# Side-chain variants of a minibinder against inositol monophosphatase

The binder covered a mostly helical surface of inositol monophosphatase from Enterobacteriaceae, where aliphatic and aromatic side chains lay among polar residues, next to a loop near the end of the chain. The 63-residue minibinder met this surface mainly through helix 3, with further contacts from helix 1 and a loop.

Target sequence: MIDAHDFTRWVRTQDTRLAPILQGLFDLYIRGRDNRARTTKPENADTLYFTVDDCYRVDFTPHGLALHCLTPHGESLLAYYDSPVSVFAAMLAHRTAGGCASLSEYTAEFNRLSAIFSQEWQRVTGYQP

Starting binder sequence: SPLTVLDIFEIASEAVKNGLSKSEAVQKAVRRFKKHNPEFANDEEVEELLRSILRFYFKFVPN

This is the structural model for those sequences.
């Protein structure tokens, strides 16, 4: 789980040009975390969802977009989000919490994940930009 | 004070509401980011990332 101390430490190890951009993405991640709801029952096979990079699952639920982290030990709910932009920002913050060596590496990871996310979103929802 | 990514999304969205094309809205938002973050004004890597973020945003915002 990423908190403000871990994020601040991570930013200090990164290119200083990232700070204002990353602060906004982290604020979206923290906002979603605060909206976490307790699971009361499992979703059934008709639940609309997609995965990103075999590492994340996004479920369309009545409570919003549920972001899950996928590990060999199972899946873990991170939070609910109210828009594709906010859920992607949270996904990217979680993916990069261990650090990127440079702004170029961060940009490359952003572009790679956003392409997968956009393709999966379009496939599942039928939305065409 | 420095502008955040959320501030940049709002600037771009307002520009489209005011009749600018998405390309014009991106340019306006990038210009405002540079004005409020002058240490990045000529930084091509920061600009590339900001434009990538804005392009992603506009995939999910209706015109």
């Amino acid at each position: 789980m990423i908190d403000a101390h871990d994020f601040t430490r991570w930013v200090r190890t990164q290119d200083t040009r990232l700070a204002p951009i990353l602060q906004g993405l982290f604020d979206l991640y923290i906002r979603g975390r605060d909206n976490r709801a307790r699971t009361t029952k499992p979703e059934n096979a008709d639940t609309l969802y997609f995965t990103v990079d075999d590492c994340y699952r996004v479920d369309f639920t009545p409570h919003g977009l549920a972001l899950h982290c996928l590990t060999p030990h199972g899946e873990s709910l991170l939070a609910y989000y109210d828009s594709p932009v906010s859920v992607f920002a949270a996904m990217l913050a979680h993916r990069t919490a261990g650090g990127c060596a440079s702004l170029s590496e961060y940009t490359a990871e952003f572009n790679r994940l956003s392409a997968i996310f956009s393709q999966e979103w379009q496939r599942v929802t039928g939305y065409q930009p | 004070s420095p502008l955040t990514v959320l501030d940049i999304f709002e600037i771009a969205s307002e520009a489209v509401k005011n009749g600018l094309s998405k390309s014009e809205a991106v340019q306006k938002a990038v210009r405002r980011f540079k004005k409020h973050n002058p240490e990045f004004a000529n930084d091509e890597e920061v600009e590339e990332l900001l434009r990538s973020i804005l392009r992603f945003y506009f995939k999910f915002v209706p015109n």

All structures and binding effects described here were predicted by computation, and none was measured. Each step compared one binder mutation with the baseline, the best design up to that point.

## 1. Phe56→Thr

Phe56→Thr, in helix 3, was expected to leave affinity about the same. The ring had touched target Phe88, Phe110, Ser114 and Phe117. Threonine lost Phe117 but hydrogen-bonded to Ser114, and nearby binder residues gained contacts, which may have compensated. Phe56 was retained.

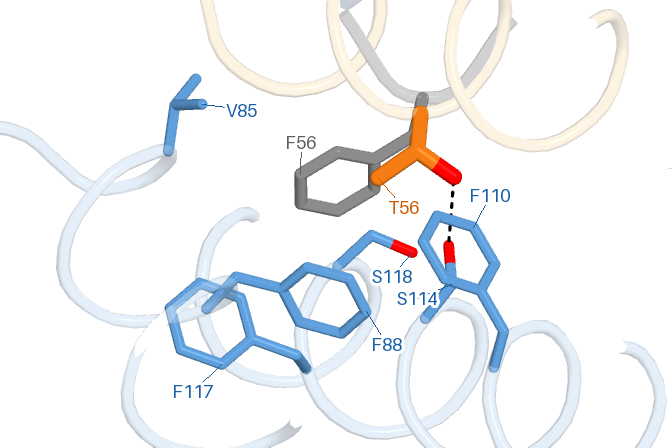
Phe56→Thr near target Phe88, Phe110, Ser114 and Phe117, with the old side chain gray, the new one orange and target residues blue. The close-ups each come from a single predicted structure, whose polar contacts are dashed; only those that persist from model to model count as bonds in the text.

## 2. Lys59→Phe

Lys59→Phe, late in helix 3, was expected to enhance affinity greatly. Lysine had touched target Pro129 and made a backbone hydrogen bond to target Tyr127. Phenylalanine kept both and also packed against target Ser118, Gln122 and Tyr127, while binder Phe60 gained a backbone hydrogen bond to Tyr127. The ring probably covered this helix–loop junction better than a flexible, charged chain. This variant became the baseline.

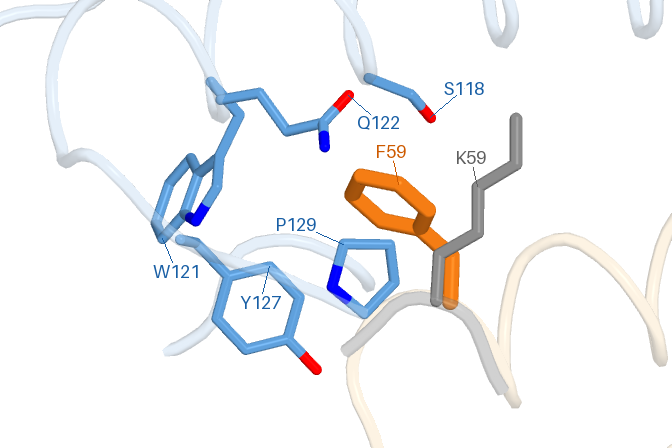
Lys59→Phe with target Ser118, Gln122, Tyr127 and Pro129.

## 3. Phe59→Leu

A large reduction in affinity was expected from Phe59→Leu. Leucine preserved the backbone bond to target Tyr127 and the contact with Pro129, but not the packing against Ser118, Gln122 and Tyr127. Binder Phe60 also lost its backbone bond. Hydrophobicity alone seemed insufficient, and Phe59 stayed.

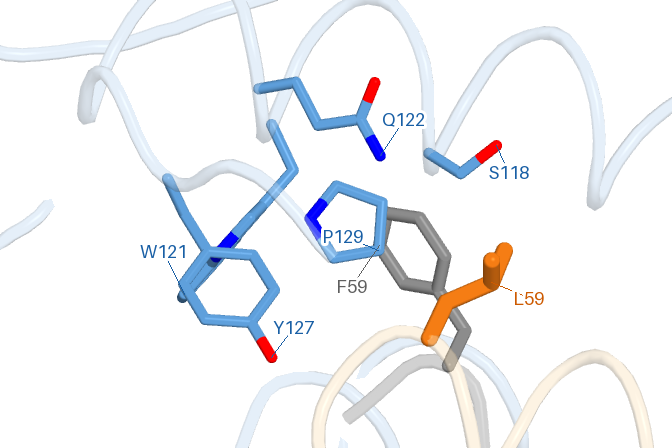
Phe59→Leu beside target Ser118, Gln122, Tyr127 and Pro129.

## 4. Arg32→Gln

With Arg32→Gln, in helix 2, expected affinity was essentially unchanged. Neither residue made a lasting contact with the target, which probably explains why removing the charge mattered little. The mutation was not carried forward.

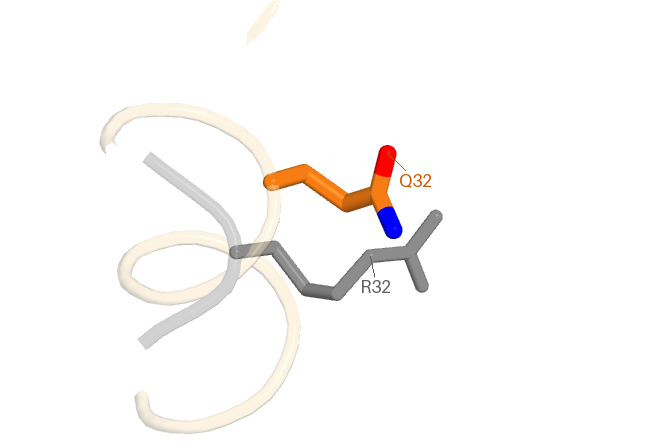
Arg32→Gln, with no target residue near enough to be drawn.

## 5. Leu49→Val

Leu49→Val, in helix 3, was expected to reduce affinity. Leucine had rested against target Ile21, Tyr106, Thr107 and Phe110. Valine gained target Leu103 but lost Ile21 and Phe110, suggesting that it was too short to span this hydrophobic patch. The baseline kept Leu49.

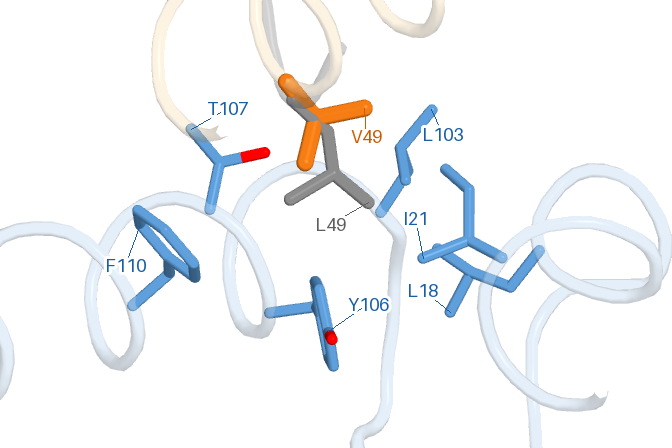
Leu49→Val among target Ile21, Leu103, Tyr106, Thr107 and Phe110.

## 6. Leu49→Asn

At the same position, Leu49→Asn was expected to reduce affinity sharply. The variant could not be placed reliably on the target, so its contacts were unknown. Asparagine is close to leucine in size, but burying its amide beside target Ile21 and Phe110 would probably be costly. Leucine again remained.

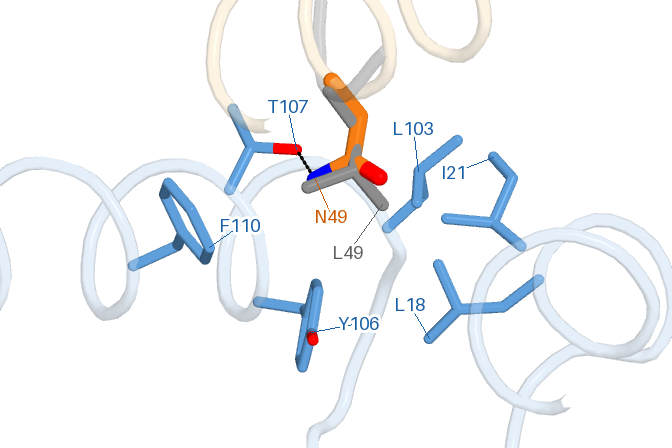
Leu49→Asn with target Ile21, Tyr106, Thr107 and Phe110.

## 7. Leu6→Tyr

No appreciable change in affinity was expected from Leu6→Tyr, in helix 1. Both side chains leaned on target Leu28, and the larger ring and its hydroxyl found no additional partner. Leu6 was kept.

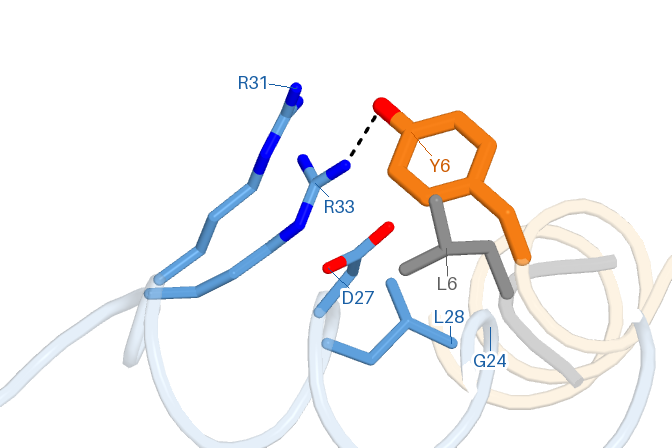
Leu6→Tyr near target Gly24, Asp27, Leu28 and Arg31.

## 8. Phe59→Met

Phe59→Met was expected to reduce affinity. Methionine held on to target Ser118 and the backbone bond to Tyr127, but gave up the packing against Gln122, Tyr127 and Pro129. A slender, flexible chain apparently could not replace the broad face of the ring, and the baseline stood.

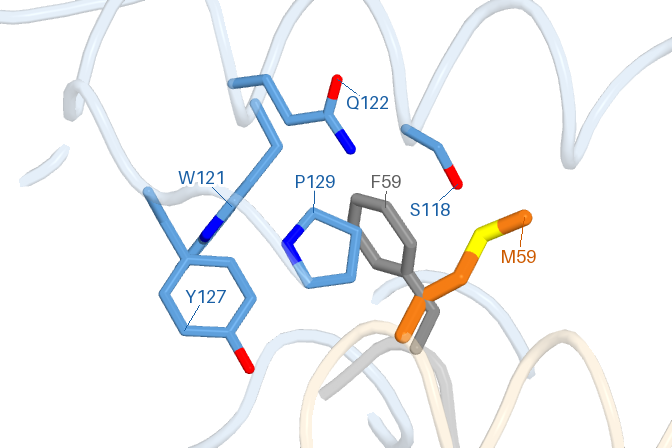
Phe59→Met alongside target Ser118, Gln122, Tyr127 and Pro129.

## 9. Phe59→Trp

For Phe59→Trp, the prediction was reduced affinity. Tryptophan reached the same four target residues as phenylalanine and kept the backbone bond. The only loss was between binder Phe56 and target Val85, so the contacts did not readily explain the result. The larger ring may have fitted less comfortably, and it was not adopted.

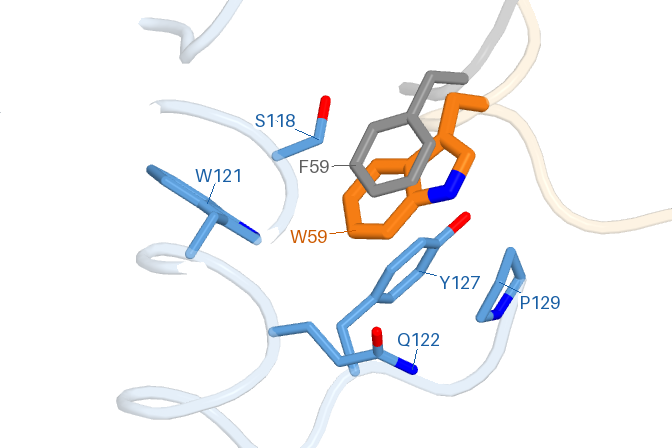
Phe59→Trp with target Ser118, Trp121, Gln122, Tyr127 and Pro129.

## 10. Phe56→Lys

Phe56→Lys was expected to reduce affinity greatly. In the baseline, the ring sat among target Val85, Phe88, Phe110, Ser114 and Phe117, whereas the lysine variant gave no dependable bound arrangement. Since threonine had been tolerated in the starting design, a charge in this nonpolar site was a likelier cause than loss of the ring. Phe56 stayed.

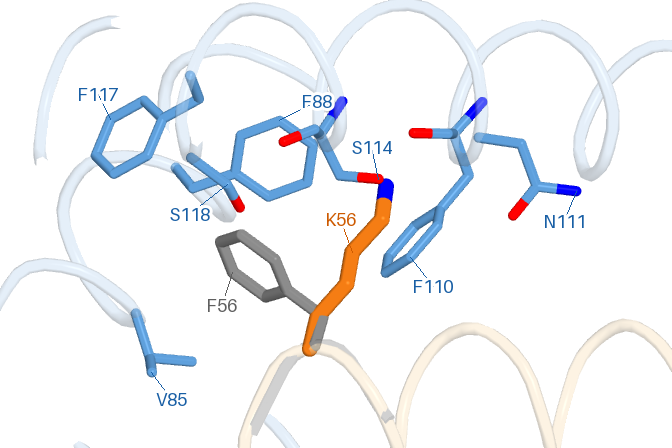
Phe56→Lys, overlaid on the baseline's pose, with target Val85, Phe88, Phe110 and Phe117.

## 11. Phe59→Ile

Reduced affinity was expected for Phe59→Ile. Only the backbone bond to target Tyr127 survived at this position, and binder Phe60 lost its own. The β-branched side chain seemed unable to reach the surface that the ring had covered, and the baseline was unchanged.

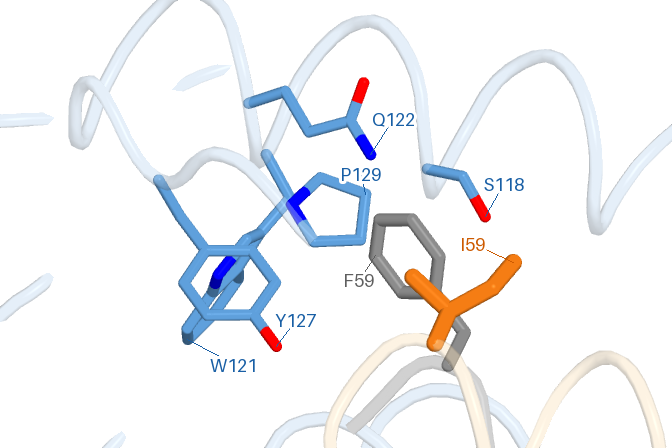
Phe59→Ile near target Ser118, Gln122, Tyr127 and Pro129.

## 12. Asp43→Ala

Asp43→Ala, in the loop before helix 3, was expected to reduce affinity. Aspartate had formed a salt bridge with target Arg17, while alanine made no persistent contact. Binder Glu45 also lost its salt bridge to Arg17, and binder Val46 its packing there, so the aspartate may have held the arginine in place for its neighbours. Asp43 was retained.

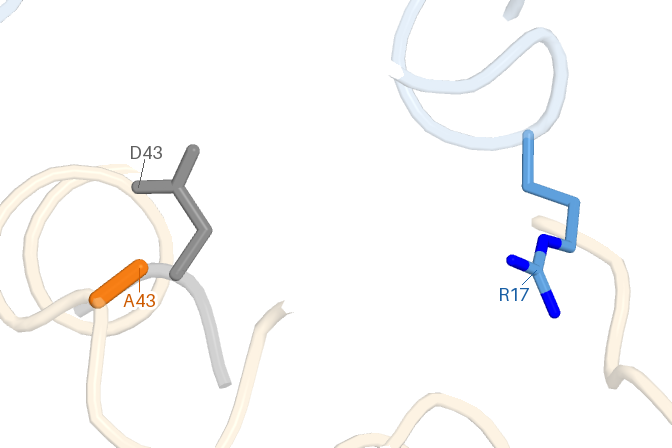
Asp43→Ala beside target Arg17.

## 13. Phe60→Leu

Phe60→Leu, in helix 3, brought a large reduction in expected affinity. Phenylalanine had touched target Pro84, Phe117 and Trp121. Leucine kept these and added Val85, but the backbone bond to target Tyr127 shifted to binder Val61. The contacts alone hardly accounted for so large an effect, though a ring may suit the two aromatic partners better. Phe60 remained.

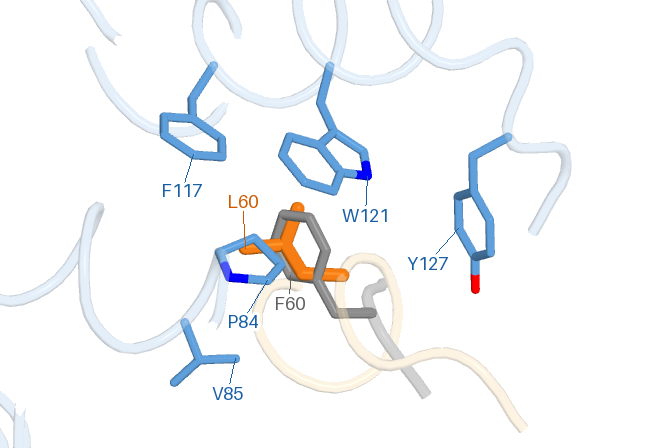
Phe60→Leu among target Pro84, Val85, Phe117, Trp121 and Tyr127.

## 14. Phe60→Trp

Phe60→Trp was expected to reduce affinity. Tryptophan added packing against target Val85, Ser118 and Tyr127 but lost the backbone bond to Tyr127, and binder Leu49 parted from target Phe110. The extra bulk may have displaced helix 3, so the baseline kept phenylalanine.

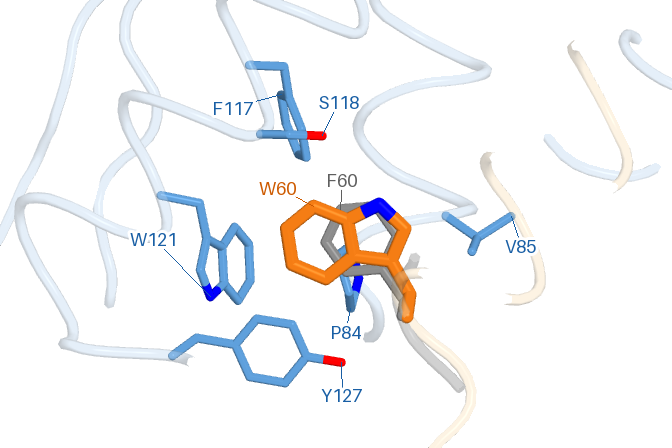
Phe60→Trp with target Pro84, Val85, Phe117, Ser118, Trp121 and Tyr127.

## 15. Phe58→Leu

Enhanced affinity was expected from Phe58→Leu, in helix 3. Neither residue engaged the target consistently, and binder Phe56 lost touch with target Val85, so the contacts did not explain the gain. An effect on the binder's own fold was possible. Leu58 joined Phe59 in the baseline.

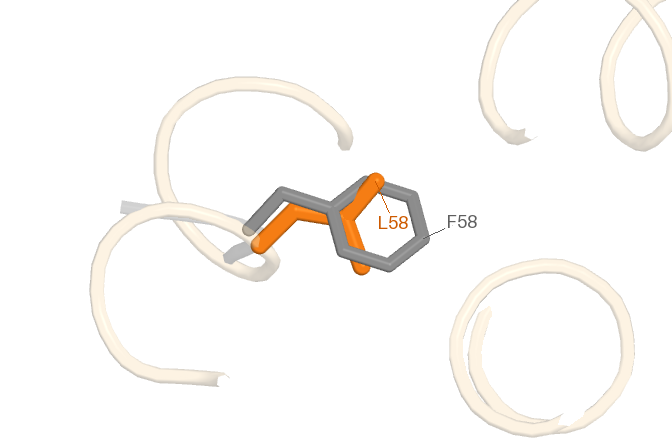
Phe58→Leu, with no target residue close enough to be shown.

## 16. Phe9→Met

Phe9→Met, in helix 1, was expected to enhance affinity. Both residues touched target Leu28, but with methionine, binder Leu6 reached target Gly24 and binder Glu45 hydrogen-bonded to target Ser104. The more flexible side chain may have let helix 1 settle against the target. The mutation was carried forward.

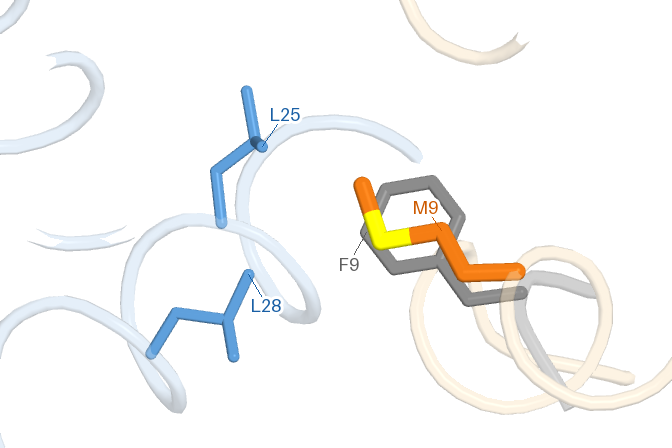
Phe9→Met next to target Leu25 and Leu28.

## The resulting design and the target's preferences

The best design combined Phe9→Met, Phe58→Leu and Lys59→Phe, and its expected affinity was far higher than that of the start.

Final binder sequence: SPLTVLDIMEIASEAVKNGLSKSEAVQKAVRRFKKHNPEFANDEEVEELLRSILRFYLFFVPN

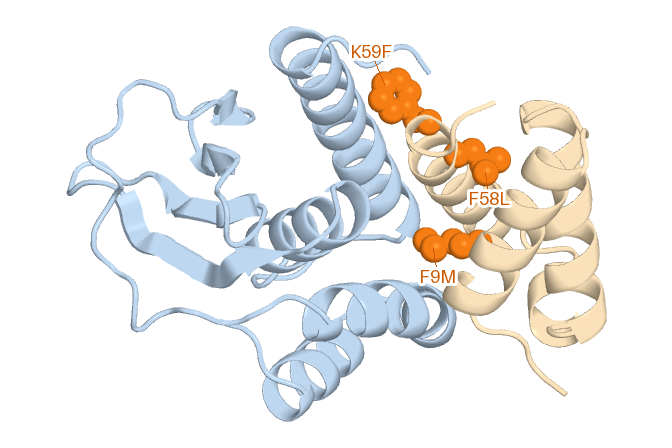
The whole final complex, with the target pale blue, the binder pale orange and side chains that differ from the start as orange spheres.

The predictions favored an interface carried by binder positions 49, 56, 59 and 60 of helix 3. Position 49 did best with leucine, which reached both target Ile21 and Phe110. Position 56 accepted phenylalanine or, in the starting design, threonine. Phenylalanine was preferred at 59, across target Ser118, Gln122, Tyr127 and Pro129, and at 60, against target Phe117 and Trp121. Elsewhere in the binder, the predictions favored an acidic residue at 43 facing target Arg17, methionine at 9 and leucine at 58, and were indifferent to the mutations tried at 6 and 32.

They disfavored a shorter or polar side chain at 49, lysine at 56 or 59, and alanine at 43. At 59 and 60, they also disfavored both the aliphatic residues tried and the larger tryptophan, even where the replacement touched more of the target.